The site addressed here, on ornithine decarboxylase from Microseira wollei, poses a mixed chemical problem. A helix and its neighbouring loops present leucine, proline, methionine and aromatic side chains alongside exposed backbone, so a binder meets nonpolar and polar groups close together. All structures and binding effects described below are computed, and none has been measured.

Target sequence: MAERKWSTLLTELIKFKRLYDTNAPLNIALKSVAPHYTKQQMGLRDLCNAIHESYRANNILQAIHDMYLTLPEPAMRPADAYKALVQGHVERVDIEEAIGRIAATMVAPTPPGIPVIMPGERFIPESRSIIEYLRFTREFDRQFPGFETEIHGLRIEESFSGKRYTIDCVKE

Starting minibinder sequence: SKEREAFKKSLKAFAKEAKKRLKEIRKNKGSPEEIEALEFEIVGAVREARMMAPPGEETADIKALIELLKELRAELKAVKAQ

A model of the two together, with the target as the first chain:
């Protein structure tokens, strides 16, 4: 049983490696996302390289480090923030306007799944590093449909002027 | 409760180690890398403590350890600014 699971994993990795090395067309290598990229006429290696180049150009590892170096300030108990959320005493706040606001829910990028802010904590000026990371993810999601960054507590809304990235904040 | 007590012990041990490392940084003119690494560890410890014992649910012991760690971070930031 365990040998078959390891053999299957190895087989899939070998398949991926071959598709990568041959720069296989996306409609073969990644069928579910290929429609997003028909205009670019990309192969698998081209797409992987474009994603990695975006990470390198934006210094993503430093951006993640700077984000987790911040320490938002508790402004109310998590239980009180949750109560506000249940009672609807919250509003959706554009990430560009989040500094100074109290988060009603946890916000946690995945990976690693560690919260950058907890319910009841206030985005302080130091928290700008969090907002900058969220800006990067918004641009990344636009450039690479199908590879959107999963961030718990973040809402993506369609608006007249494009997509808005918002966070639920406590009404004050 | 056993889990919270074990966490308190590890947090206390870390606070003691952080104090020692801050003293060494001040004495030996610690590198920017050493200073930032310690700050990152302190911030992570406070974040974890708040996850384990949220405001309003923490014991006096844990609250005191969090305040100590915040003071150490402030001292470390002052060293960084010099």
């Amino acid at each position: 049983m365990a040998e078959r699971k390891w053999s299957t994993l190895l087989t899939e990795l070998i398949k991926f490696k071959r598709l990568y090395d041959t720069n296989a067309p996306l409609n073969i290598a990644l069928k579910s996302v290929a429609p997003h990229y028909t205009k670019q006429q990309m192969g698998l290696r081209d797409l992987c390289n474009a994603i990695h180049e975006s990470y390198r150009a934006n210094n993503i590892l430093q951006a993640i480090h700077d984000m987790y170096l911040t320490l938002p300030e508790p402004a109310m108990r998590p239980a009180d923030a949750y109560k506000a959320l249940v009672q609807g005493h919250v509003e959706r706040v554009d990430i560009e306007e989040a500094i100074g606001r109290i988060a009603a829910t946890m916000v946690a990028p995945t990976p690693p799944g560690i919260p950058v802010i907890m319910p009841g904590e206030r985005f302080i000026p130091e928290s700008r590093s969090i907002i900058e990371y969220l800006r990067f993810t918004r641009e990344f999601d636009r450039q690479f449909p199908g590879f959107e960054t999963e961030i718990h507590g973040l809402r993506i809304e369609e608006s007249f002027s494009g997509k808005r990235y918002t966070i639920d904040c406590v009404k004050e | 409760s056993k889990e919270r007590e074990a966490f308190k012990k590890s947090l206390k041990a870390f606070a003691k180690e952080a104090k020692k490392r801050l003293k060494e940084i001040r004495k030996n003119k610690g590198s920017p890398e050493e200073i930032e690494a310690l700050e990152f560890e302190i911030v992570g410890a406070v974040r974890e403590a708040r996850m384990m014992a949220p405001p309003g649910e923490e014991t006096a012991d844990i609250k005191a350890l969090i305040e100590l760690l915040k003071e150490l971070r402030a001292e470390l930031k002052a060293v960084k600014a010099q």

In the starting model, the binder's second helix lies across the target's His65, Tyr68, Leu69 and Leu71. The following loop reaches target Pro74 and Pro78, and the third helix contributes Arg73. Each candidate is made from, and compared with, the current lead, which is initially this design. All changes are in the binder.

The Arg50Asn/Arg73Leu candidate's predicted affinity for the target decreases sharply. Asn50, in the second helix, still rests on target Pro74 but lacks the arginine's hydrogen bond to the Pro72 backbone. Leu73 packs against target Leu71, giving up a hydrogen bond to the Leu69 backbone and a salt bridge with Glu126. Binder Arg47 also loses its hold on target Tyr68. The shorter side chains probably cannot replace the arginines' polar contacts, and the starting design remains the lead.

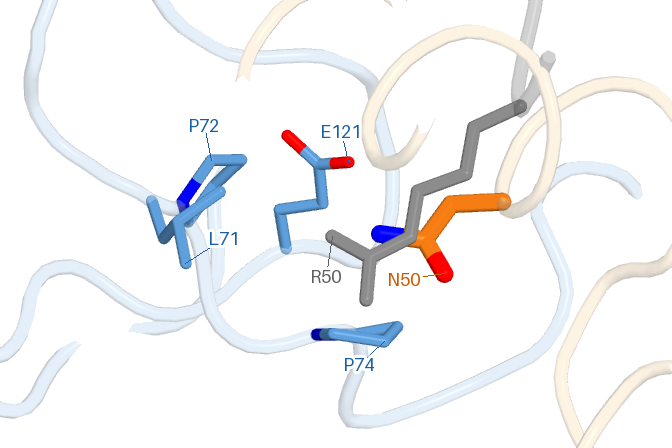
Arg50Asn near target Leu71, Pro72, Pro74 and Glu121, with the old side chain in gray, the new one in orange and target residues in blue. Here and below, any dashes link polar atoms that lie close in one sampled model; some don't hold up in repeat predictions, and the text doesn't count them.

Binding is next modelled for Val43Ala/Lys70Gln, and the result is a gain over the current lead. Ala43, in the second helix, keeps valine's contacts with target Leu69 and Leu71. Position 70, in the third helix, stays peripheral, grazing target Glu73 as lysine and Leu71 as glutamine. Binder Arg47 and Arg73 now both pack on target Leu71, and binder Lys77 forms a salt bridge with target Glu126. The smaller alanine may let the surfaces settle closer, although neither change is tested alone. Both are carried forward.

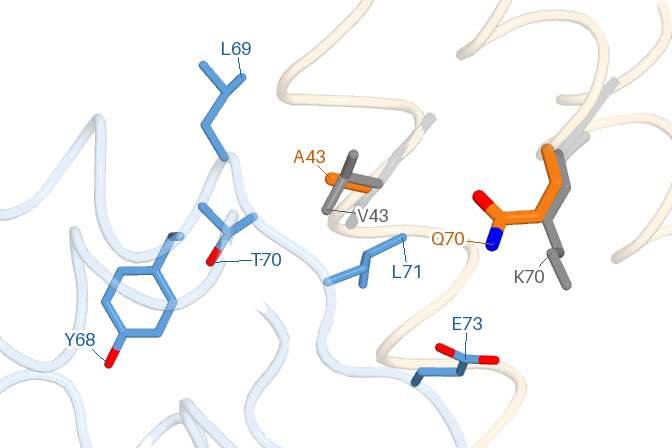
Val43Ala and Lys70Gln beside target Tyr68, Leu69, Thr70, Leu71 and Glu73.

The predicted effect of Phe40Tyr/Pro55Tyr on binding, judged against the current lead, is an improvement. Tyr40, in the second helix, covers target His65, Tyr68 and Leu69 just as phenylalanine does. In the loop, Tyr55 keeps proline's contact with target Pro74 and exchanges Pro78 for Met76. An aromatic face suits proline and methionine, which offers a plausible explanation without separating the two changes. This candidate becomes the lead.

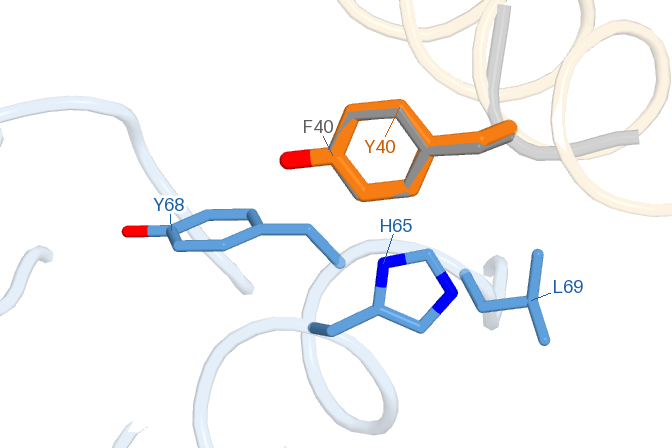
Phe40Tyr with target His65, Tyr68 and Leu69.

Carrying Val46Leu and Arg73Leu, the binder is predicted to bind the target far less readily. No reliable bound arrangement emerges. In the lead, Val46 of the second helix and Arg73 both lie against target Leu71. A larger residue at 46 could crowd that spot, and leucine at 73 cannot donate the side-chain hydrogen bond to the target's Leu69 backbone. The lead is unchanged.

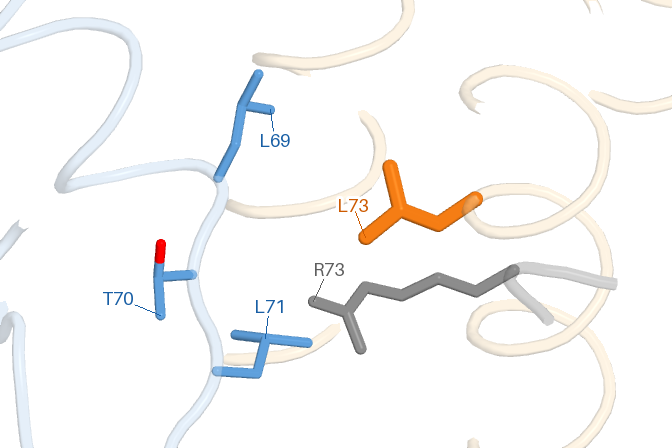
Arg73Leu near target Leu69, Thr70 and Leu71.

For Glu39Tyr/Arg50Lys, we would expect binding to be much weaker than the current lead's. In the lead, Glu39 of the second helix packs on target Leu69, while Arg50 now simply packs on Pro74. Lysine keeps the charge but lacks arginine's flat end group, and tyrosine adds bulk. The candidate cannot be placed on the target with confidence, so the cause is unresolved and neither change is kept.

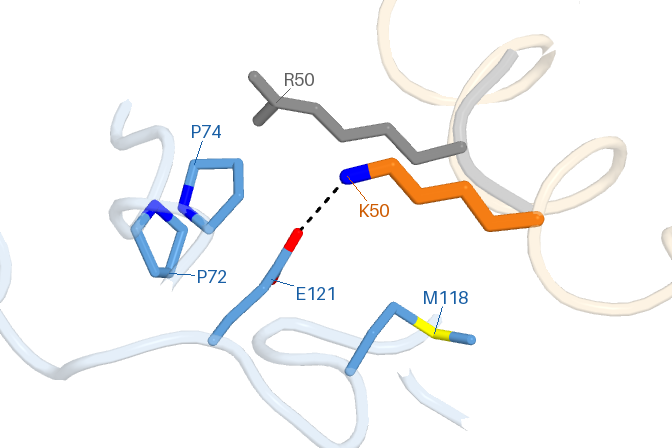
Arg50Lys with target Pro72, Pro74, Met118 and Glu121.

Following Tyr55Glu and Arg73Tyr, the binder is predicted to bind far more weakly. Tyr73 reproduces arginine's hydrogen bond to the target's Leu69 backbone and its packing on Leu71. Glu55, however, leaves target Pro74 and Met76 for Pro78, which binder Pro54 no longer touches. The visible disruption is in the loop, where a carboxylate seems poorly matched to nonpolar partners, but a cost at 73 cannot be excluded. The lead stands.

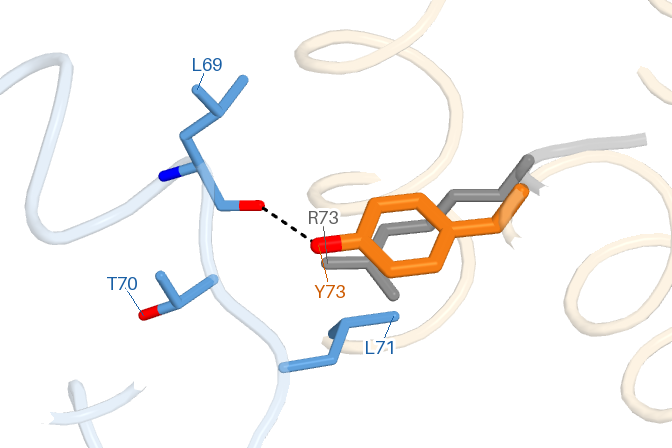
Arg73Tyr beside target Leu69, Thr70 and Leu71.

Computed affinity falls steeply for the Val46Asp/Arg73Trp candidate. Asp46 still touches target Leu71, placing a charge against a hydrocarbon side chain. Trp73 spreads over target Leu69, Thr70 and Leu71 without the backbone hydrogen bond. Binder Glu39 and Ala43 lose their packing, and Arg47 loses its bond to the target's Thr70 backbone. Burying a carboxylate and accommodating an indole may both be costly, and the pair is dropped.

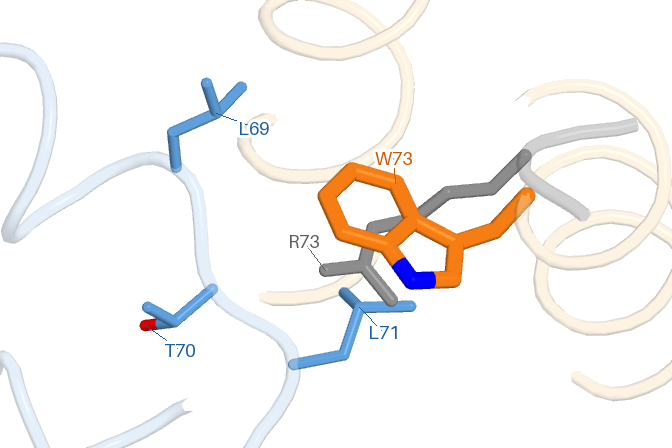
Arg73Trp with target Leu69, Thr70 and Leu71.

Modelling of Ala43Val/Pro54Gln shows a large loss of binding relative to the current lead. The restored valine touches target Leu69 as well as Leu71, and Gln54 in the loop adds target Met118 to proline's contact with Pro78. Meanwhile, binder Arg47 comes off target Leu71, and binder Tyr55 comes off Pro74 and Met76. Valine may obstruct Arg47, and removing proline may loosen the loop that positions Tyr55. The lead is retained.

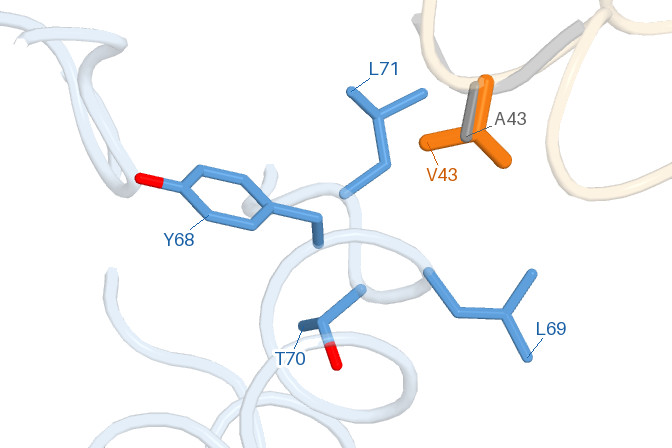
Ala43Val near target Tyr68, Leu69, Thr70 and Leu71.

The computed effect of Tyr40Phe/Ala43Phe is a severe reduction in binding. The complex is too uncertain for contacts to be assigned. Phe40 packs on target His65, Tyr68 and Leu69 in earlier designs, so suspicion falls mainly on Phe43, a large ring where alanine sits against target Leu71. Neither change is adopted.

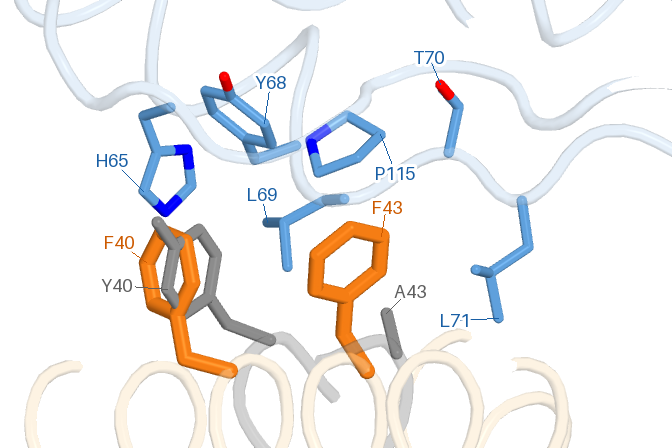
Tyr40Phe and Ala43Phe with target His65, Tyr68, Leu69, Thr70, Leu71 and Pro115.

With Arg47Tyr and Tyr55Phe, the binder is expected to engage the target much less readily. No dependable binding geometry is found. In the lead, Arg47 of the second helix hydrogen-bonds to the target backbone at Tyr68, Thr70 and Pro115 while packing on Tyr68 and Leu71. A single hydroxyl cannot reproduce that network. This is probably the greater disturbance, since Phe55 preserves the ring that meets target Pro74 and Met76. The lead stays as it is.

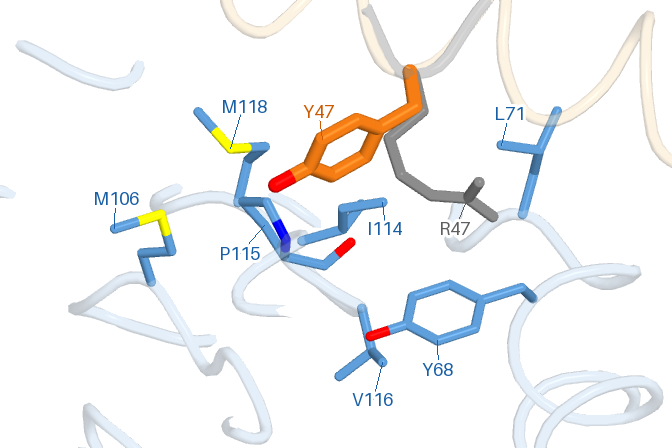
Arg47Tyr, laid onto the earlier design's pose, among target Tyr68, Leu71, Met106, Ile114, Pro115, Val116 and Met118.

For Gly56Ala/Glu57Arg, predicted binding is weaker than the current lead's. Both original loop residues brush target Arg77, and Glu57 also brushes Ala79, whereas neither replacement makes a persistent contact. Such marginal contacts explain little. Reversing a charge near the target's arginine may be unfavorable, as may restricting a flexible glycine. The pair is set aside.

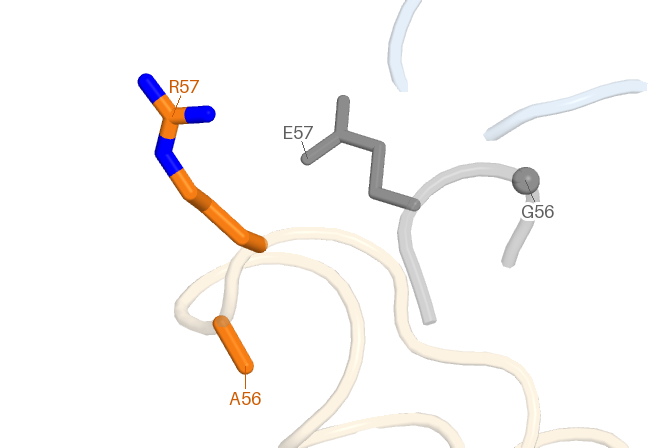
Gly56Ala and Glu57Arg, with the old binder laid onto the new pose and no target residue close enough to be drawn.

Following Glu39Asn and Val46Ser, the modelled binder holds the target far more weakly. Asn39 keeps the contact with target Leu69, but Ser46 only skims Leu71. Binder Ala43 gains contact with target Leu69, while binder Glu36 loses it and Arg50 leaves target Pro74. A small polar serine plausibly covers leucine less well than valine does, though Asn39 may share the cost. The lead is kept.

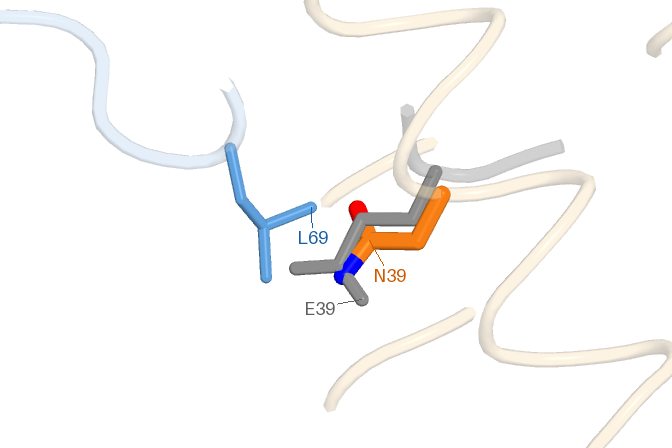
Glu39Asn beside target Leu69.

The Arg73Asp/Lys80Asp candidate's predicted affinity decreases greatly. Its position on the target is uncertain. Both changes lie in the third helix, where Lys80 only grazes target Leu69. Aspartate at 73 is short and cannot donate arginine's hydrogen bond to the Leu69 backbone, and the added negative charge may be unwelcome near target Glu126. Neither change is carried forward.

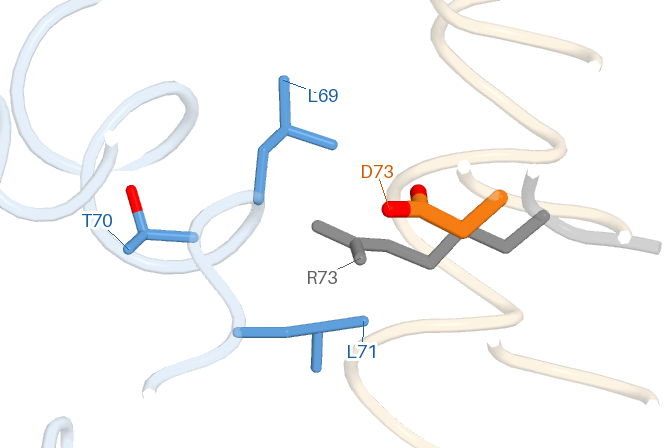
Arg73Asp near target Leu69, Thr70 and Leu71.

For Glu39Leu/Pro54Trp, the computed result is a loss of binding relative to the current lead. Leu39, despite being nonpolar, makes less contact with target Leu69 than glutamate does. Trp54 extends from target Pro78 to Met118 and Pro119, but binder Tyr55 loses Pro74 and Met76, and binder Glu36 stops packing on target His65. As with Gln54, a wider reach appears to come at the expense of the neighbouring tyrosine. The lead holds.

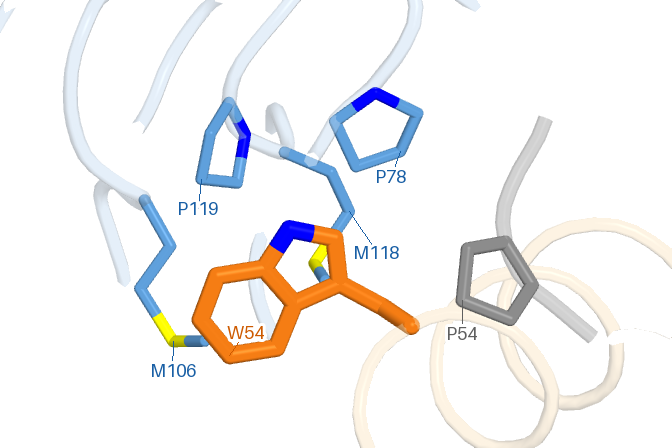
Pro54Trp with target Pro78, Met106, Met118 and Pro119.

The expected effect of Tyr40Arg/Ala43Glu is a large reduction in binding. Modelling yields no trustworthy complex. The changes put charges where the lead sets a ring against target His65, Tyr68 and Leu69 and a methyl group against Leu71. Stripping water from those charges would probably be expensive, and both changes are discarded.

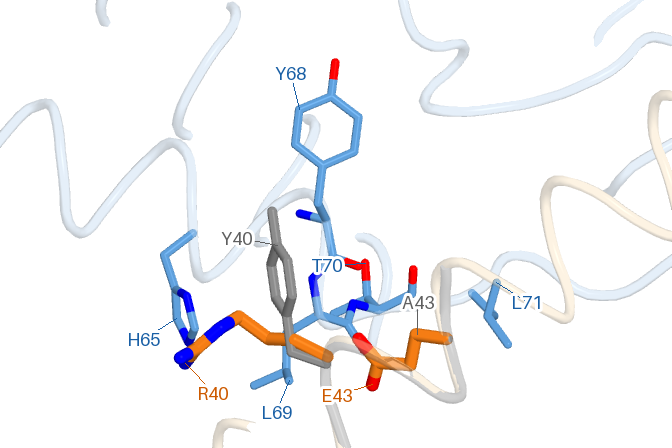
Tyr40Arg and Ala43Glu, laid onto the earlier design's pose, near target His65, Tyr68, Leu69, Thr70 and Leu71.

Bearing Tyr40Gly and Met51Leu, the binder is predicted to bind far less readily. It also adopts a different pose. Gly40 makes no lasting target contact, and Leu51, in the second helix, merely brushes target Tyr68 and Leu69, whereas methionine packs on Pro115 and Met118. Removing the ring, and introducing a glycine that may weaken the helix, could account for the shift, although Leu51 may contribute. The lead is unchanged.

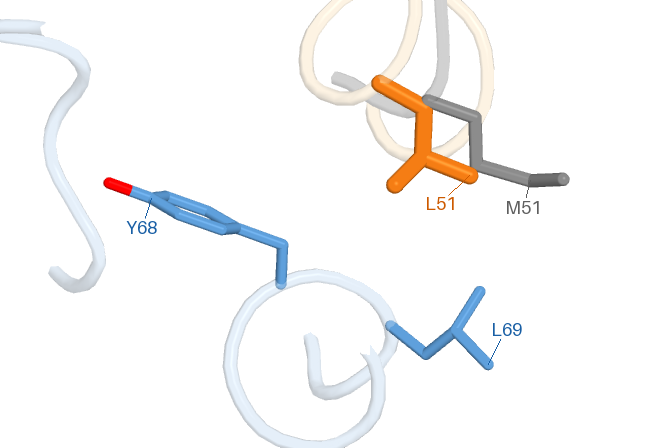
Met51Leu with target Tyr68 and Leu69, the old binder laid onto the new pose.

The best design overall therefore carries Phe40Tyr, Val43Ala, Pro55Tyr and Lys70Gln. It is predicted to bind far better than the starting design, and its interface is modelled with confidence.

Final sequence: SKEREAFKKSLKAFAKEAKKRLKEIRKNKGSPEEIEALEYEIAGAVREARMMAPYGEETADIKALIELLQELRAELKAVKAQ

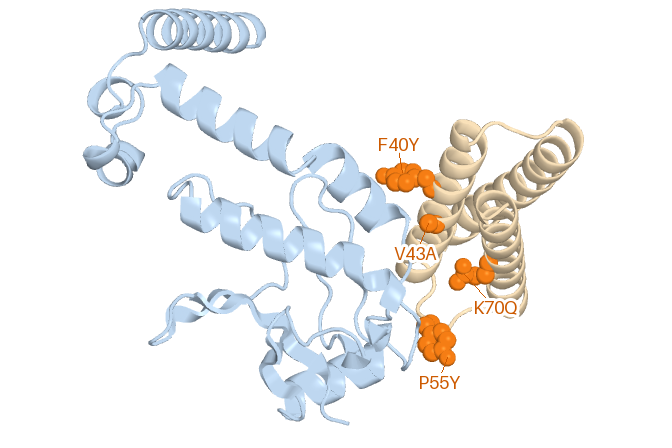
The final complex, with the target in pale blue, the binder in pale orange and side chains that differ from the start as orange spheres.

Because every candidate pairs two changes, the preferences at individual positions are inferences. The predictions favor an aromatic ring at binder position 40 over target His65, Tyr68 and Leu69, flanked by binder Glu36, which hydrogen-bonds to His65, and Glu39, which rests on Leu69. Against target Leu71 they favor compact nonpolar side chains, alanine at 43 and valine at 46. They favor arginine at 47 and 73, where it combines packing with hydrogen bonds to the target backbone. Further along, the preferred set is binder Arg50 on target Pro74, Met51 on Pro115 and Met118, Pro54 on Pro78, and Tyr55 on Pro74 and Met76.

The predictions argue against added bulk or charge at binder positions 43 and 46, removal of the ring at 40 or 55, replacement of the interface arginines, and loop changes that gain new contacts while displacing Tyr55.